The target is flavin reductase, possibly a single domain of it: MTLDFIRLQKSNVSTAINLGYKLEEIYDMTDDPAVKAALAELAEDIYEDITGIYDEIEGEIEGVYNAMDR

The starting binder is a nanobody, with residues numbered sequentially along each chain: DVQLQESGGGLVQAGGSLRLSCAASGSISSIDYMGWWRQAPGKEREFVARINSRGSIKLADSVKGRFTISIDSAENTLALQMNRLKPEDTAVYYCFALDSGFYWGQGTQVTVSS

Structure prediction before any mutation:
């Protein structure tokens, strides 16, 4: 596991969290149901991105552990 | 604010193709999300496709394998390539962008005749 991998995952998580806060703010400010539906769709994408990041981290850790033959 | 202008709509026979474009007033590469929703007469808007600033793409199940979404950074446009069109694809297609706020375009009509 390299420093470049850690920095990339930290950046990806920070981006996803900040987008989530932005979506929540816009959602609370609008009365347009079409905008609300679109924001809900994008919120699902952010959740899937976060889940995917955790899966990559878990896979990297598992690979290191298996290489140590434990 | 981001201003969006759709183009490329029209009448096409079933099985045909159309390419929609969405021109943006700001740099398209810095926008968090862009994509397309559509609205058939008497129905609510439904998701079609989106792309994010990292290049990640999502398509609605009903259009997978037929539609392709892309960004042309040189033209500063979002594109939707629509192939093997069906009468069920008939709708007003709206471009959207998420940046400082959520913005819709004015829509472009796509009509697919049997």
């Amino acid at each position: 596991m390299t420093l470049d991998f850690i920095r990339l995952q930290k950046s990806n998580v920070s981006t996803a969290i900040n987008l989530g806060y932005k979506l929540e703010e816009i959602y609370d400010m609008t009365d347009d149901p079409a905008v609300k539906a679109a924001l809900a769709e994008l919120a699902e994408d952010i959740y899937e991105d976060i889940t995917g990041i955790y899966d990559e981290i878990e896979g990297e850790i598992e690979g290191v552990y298996n290489a140590m033959d434990r | 604010d981001v201003q969006l202008q759709e183009s490329g709509g029209g009448l096409v026979q079933a099985g045909g193709s159309l390419r929609l474009s969405c021109a943006a007033s700001g740099s398209i590469s810095s926008i968090d999300y862009m994509g397309w929703w559509r609205q058939a007469p008497g129905k609510e808007r439904e998701f079609v496709a989106r792309i994010n600033s990292r290049g990640s793409i999502k398509l609605a199940d009903s259009v997978k394998g037929r539609f392709t979404i892309s960004i042309d950074s040189a033209e500063n446009t979002l594109a939707l390539q629509m192939n093997r069109l069906k009468p069920e694809d008939t709708a007003v297609y709206y471009c959207f962008a998420l940046d400082s706020g959520f913005y819709w375009g004015q829509g472009t009509q796509v009509t697919v005749s049997s």

All structures and outcomes here are computed predictions, not measurements.

What does N52S do in the binder's CDR2, where N52 only grazes target D49? Predicted affinity is essentially unchanged, so the starting design remains the baseline. S52 makes no lasting contact, suggesting that the asparagine contributes little here.

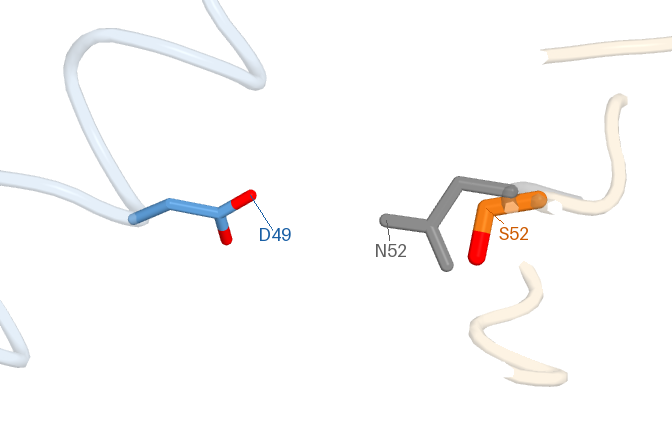
N52S near target D49, with the old side chain gray, the new one orange and target residues blue. Only one of the repeated predictions is pictured each time, with dashes for its possible hydrogen bonds; the text counts only contacts that most of the models share.

What if D32L and N52V come together, when D32 in CDR1 rests on target L19 and forms a salt bridge with target K22? The variant scores below the baseline. L32 packs against both residues, V52 meets target L42, and the binder shifts. Lost charge pairing or the altered pose could be responsible, and the mutations cannot be judged separately.

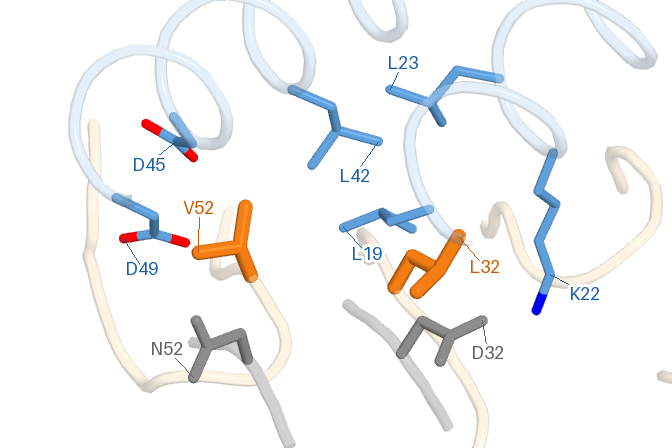
D32L and N52V with target L19, K22, L23, L42, D45 and D49.

How does L98F fare in CDR3, where L98 lies against target L23 and L42? Predicted affinity is higher, and this becomes the baseline. F98 keeps those contacts and adds target L19 and L39. The larger ring probably fills this hydrophobic helical surface better, outweighing the loss of the binder's polar bonds to target K22.

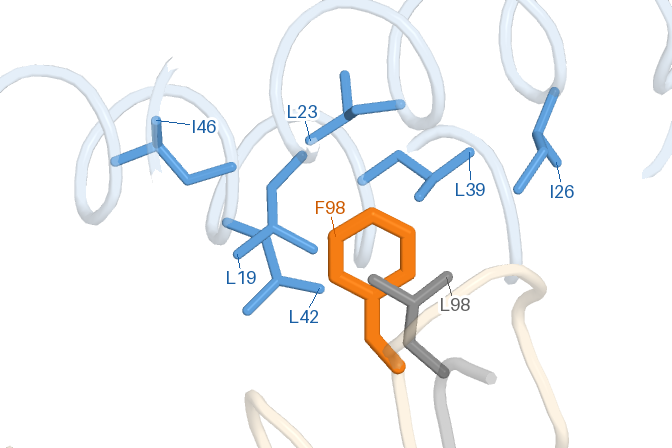
L98F among target L19, L23, I26, L39, L42 and I46.

Nearby, binder F102 covers target V35, A38, L39 and L42, so what follows from F102Y? It scores far below the baseline, with no reliable pose. The added hydroxyl may be costly to bury among side chains that cannot hydrogen bond to it.

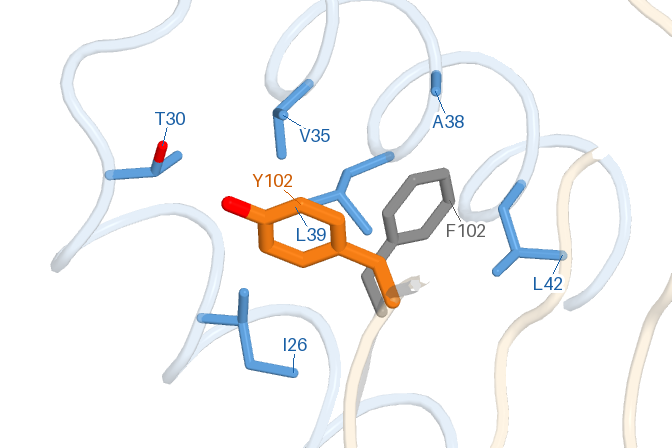
F102Y with target I26, T30, V35, A38, L39 and L42.

What about N52R, which puts a positive charge where the binder brushes target D49? Predicted affinity is lower. R52 does form a salt bridge with D49, but binder Y33 loses its hydrogen bond to that residue and its packing on target I46. The long side chain may compete with its neighbor.

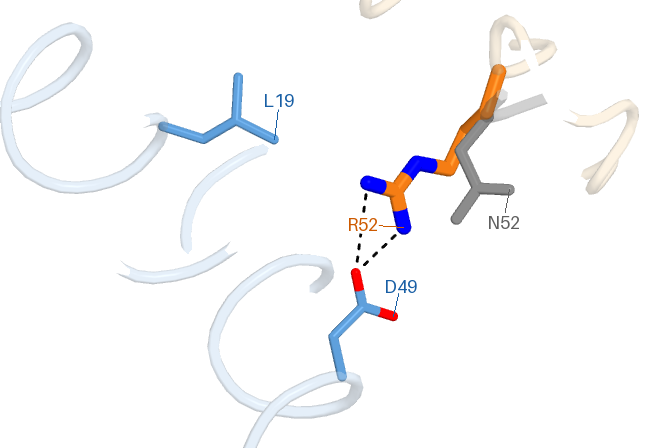
N52R with target L19 and D49.

In CDR2, R50 packs and pairs with target D45, while R54 skims target N12, D49 and I53. What happens with R50M plus R54Y? The variant falls far below the baseline, and its placement is uncertain. Removing positive charge opposite an acidic surface is a plausible cause, though neither mutation is tested alone.

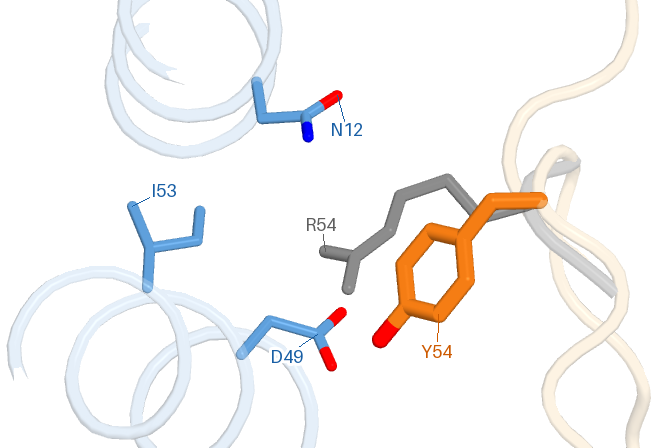
R54Y near target N12, D49 and I53, with the variant laid onto the earlier design's pose.

And N52Y with K58Y, given that N52 hardly reaches target D49 and K58 forms salt bridges with target E41 and D45? Predicted affinity is much lower, and no dependable pose emerges. Tyrosine cannot replace the lysine's charge, and bulk at position 52 may add to the trouble.

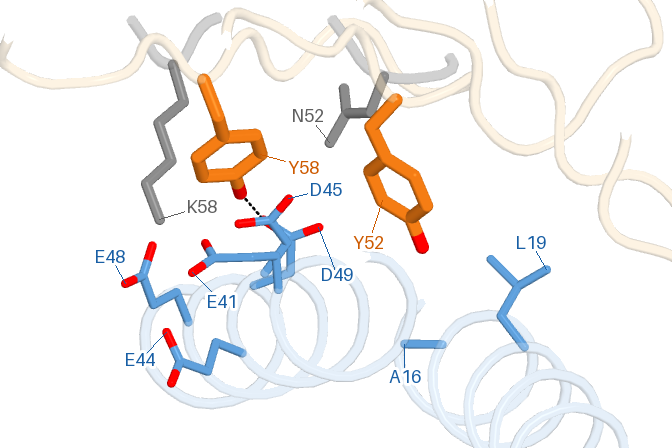
K58Y and N52Y with target A16, L19, E41, E44, D45, E48 and D49.

S56 in CDR2 has no stable contact, and S100 in CDR3 just brushes target K22 and I26. What do S56K and S100N change? The pair scores above the baseline and is carried forward. K56 packs on target D45 and forms salt bridges with D45, E48 and D49, while N100 stays peripheral. The lysine's match to this acidic cluster is the likelier explanation, although the mutations arrive together.

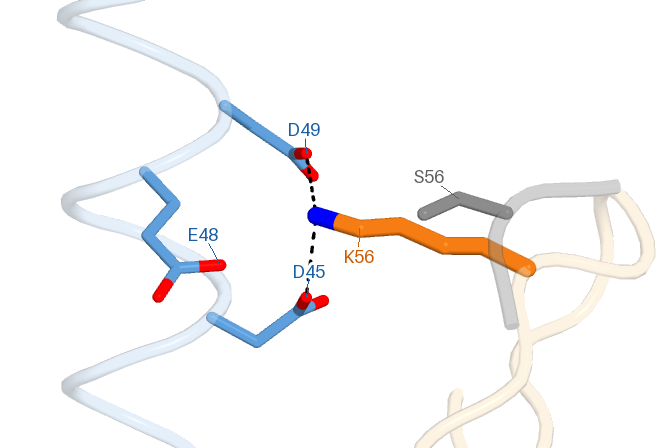
S56K with target D45, E48 and D49.

Binder F98 now touches target L19, K22, L23, I26, L39 and L42, while G101 grazes I26. How do F98S and G101P fare? Predicted affinity drops sharply, and the binder cannot be placed with confidence. Serine would leave the hydrophobic patch uncovered, and proline could distort the loop.

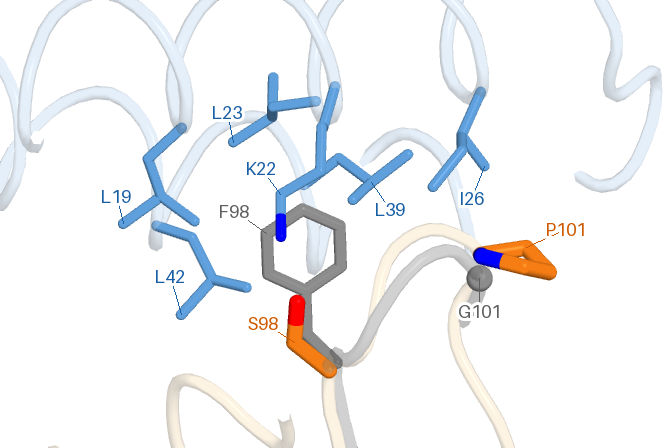
F98S and G101P with target L19, K22, L23, I26, L39 and L42, the variant laid onto the earlier design's pose.

What does Y33Q do in CDR1, where Y33 packs on target L19, L42 and D45 and hydrogen bonds to D45? It scores far below the baseline. Q33 keeps the hydrogen bond and the L42 contact but loses the other packing, which suggests that the ring's broad surface matters.

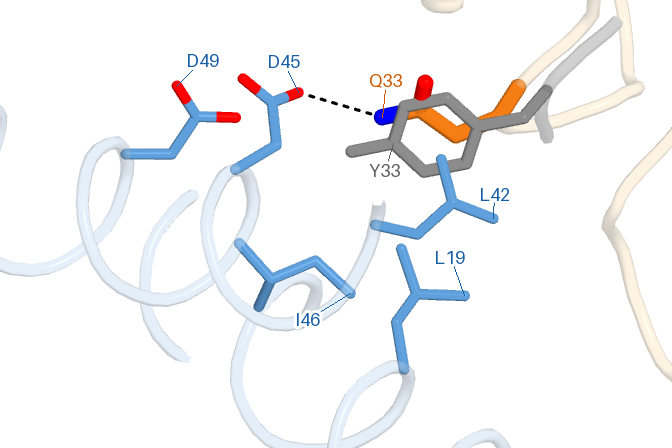
Y33Q with target L19, L42, D45, I46 and D49.

What follows from K56I, at the lysine paired with target D45, E48 and D49? Predicted affinity is lower. I56 finds no steady partner, supporting the idea that a long, positively charged side chain helps here.

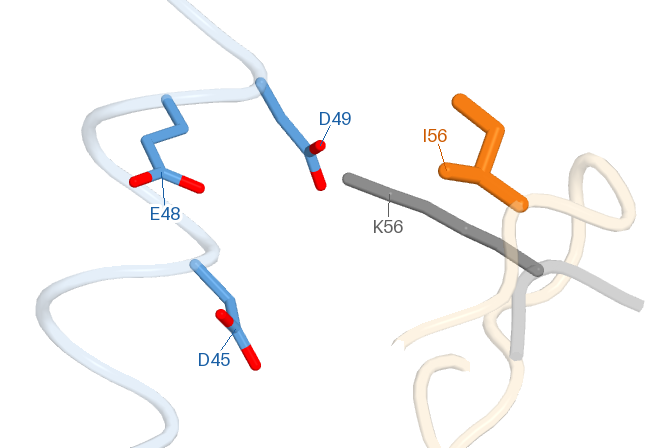
K56I with target D45, E48 and D49.

Suppose Y33N replaces the ring on target L19, L42 and D45, while N100D alters the residue skimming target K22 and I26? This variant also scores below the baseline. Like glutamine, N33 retains only the L42 contact and the D45 hydrogen bond, and D100 forms no lasting pair with K22. Reduced packing may again contribute, though the contacts do not explain why this decline is smaller than for Y33Q.

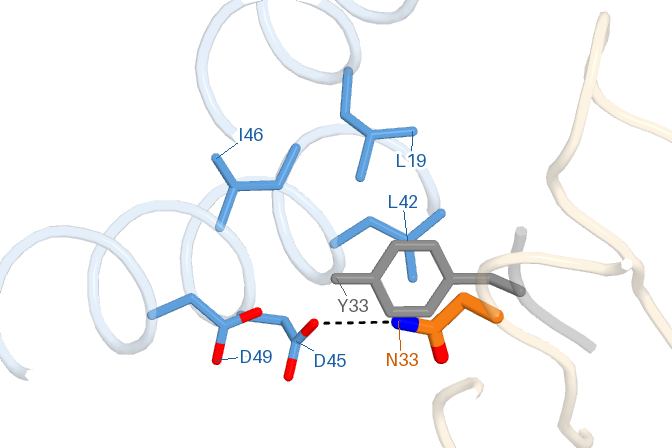
Y33N with target L19, L42, D45, I46 and D49.

How about R54I with F98I, when R54 now has no stable contact and F98 spans the patch around target L23 and L42? Predicted affinity is lower. I54 picks up target N12 and T15, but I98 holds only L23. The shorter, branched side chain probably covers too little, though position 54 may share responsibility.

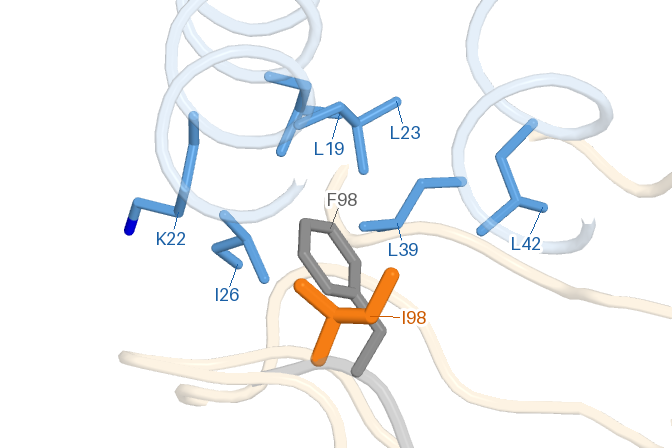
F98I with target L19, K22, L23, I26, L39 and L42.

What is the effect of F102I, where the binder's ring lies on target V35, A38 and L39? The result is a score below the baseline. I102 keeps V35 and L39 but loses A38. Together with F102Y, this suggests a site suited to a flat, fully nonpolar ring.

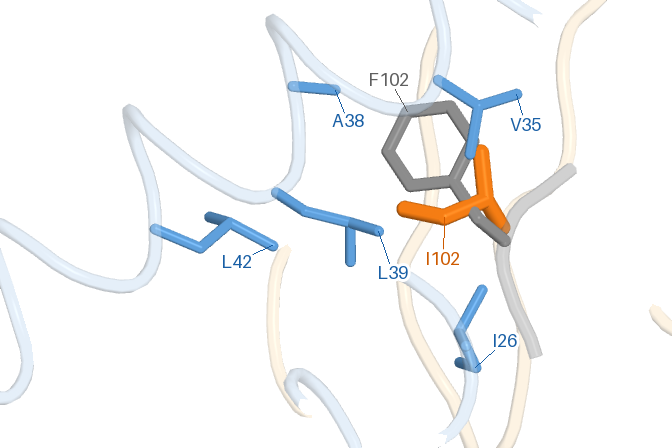
F102I with target I26, V35, A38, L39 and L42.

What does D32E do to the binder residue resting on target L19 and pairing with target K22? It scores level with the baseline and is not kept. E32 holds L19 without the salt bridge, so that charge pair appears dispensable.

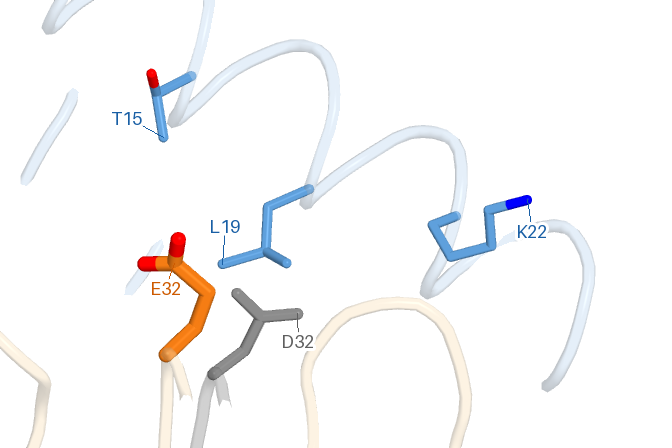
D32E with target T15, L19 and K22.

What comes of Y33W with R54K, where Y33 contacts target L19, L42 and D45 and R54 has no steady partner? Predicted affinity is higher, and both mutations enter the baseline. W33 keeps the packing and the D45 hydrogen bond while reaching target L23 and I46, and binder N52 now also hydrogen bonds to D45. K54 stays unengaged, so the larger ring is the probable, though not isolated, cause.

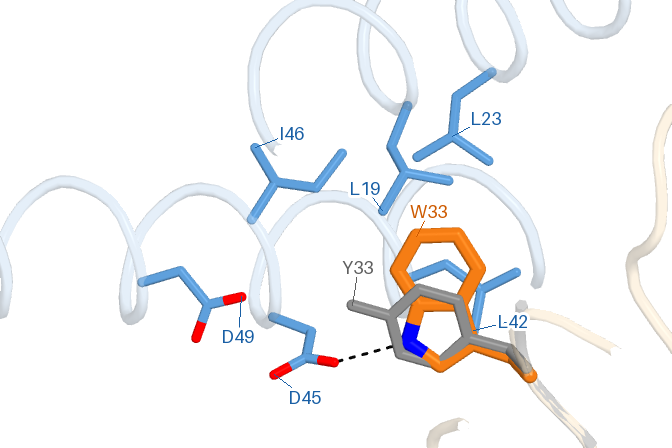
Y33W with target L19, L23, L42, D45, I46 and D49.

In CDR3, F96 packs on target L42 and G101 barely meets target I26. How do F96I and G101I do? They score far below the baseline, without a trustworthy pose. Losing the ring may weaken packing, or the loop may need glycine's small size and flexibility.

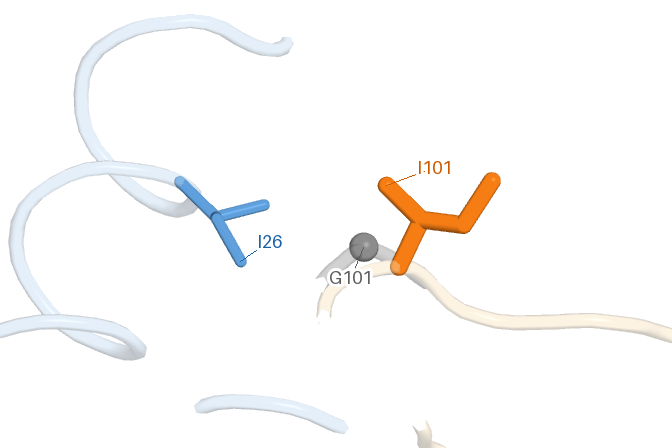
G101I beside target I26.

What about N100H, now that binder N100 hydrogen bonds to target K22? Predicted affinity is about the same, and the baseline stands. H100 only grazes K22, implying that this peripheral bond adds little.

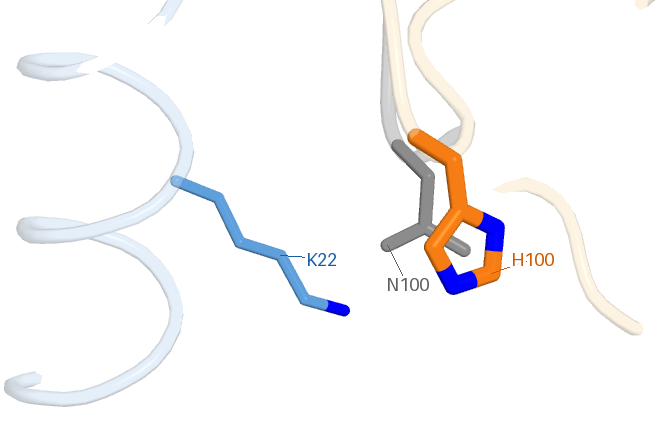
N100H beside target K22.

The best design overall carries Y33W, R54K, S56K, L98F and S100N. It scores far above the start, with a moderately confident predicted interface.

Its sequence is: DVQLQESGGGLVQAGGSLRLSCAASGSISSIDWMGWWRQAPGKEREFVARINSKGKIKLADSVKGRFTISIDSAENTLALQMNRLKPEDTAVYYCFAFDNGFYWGQGTQVTVSS

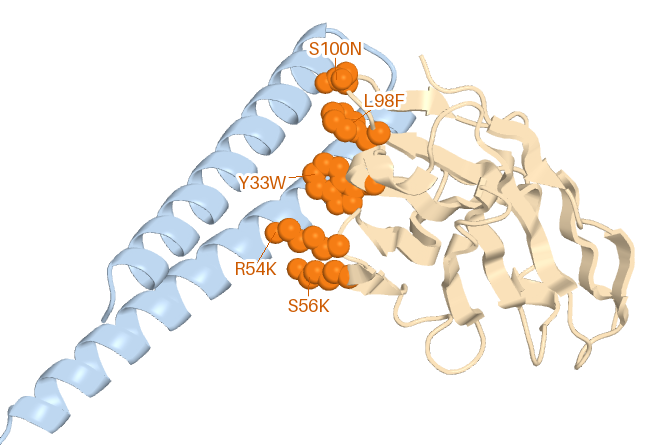
The final complex, with the target pale blue, the binder pale orange and side chains that differ from the start as orange spheres.

For this target, the predictions favor large aromatic side chains over the hydrophobic helical face. Binder W33 and F98 cover the patch formed by target L19, L23, I26, L39, L42 and I46, with F96 also on L42. Binder F102 suits target V35, A38 and L39, and framework residues W37, F47 and W104 extend the packing along the target helix from A34 to E41. Beside this face, the predictions favor positive charge, with binder R50, K56 and K58 meeting the acidic stretch of target E41, D45, E48 and D49.

They disfavor smaller side chains at binder positions 33 and 98, tyrosine or isoleucine at 102, arginine at 52 and isoleucine at 56. Variants that neutralize R50 or K58, or replace F96 or G101, also fare poorly, though each is seen only alongside another mutation. Polar bonds to target K22 appear negotiable, and are worth less in these predictions than broad aromatic packing and charge matched to the acidic cluster.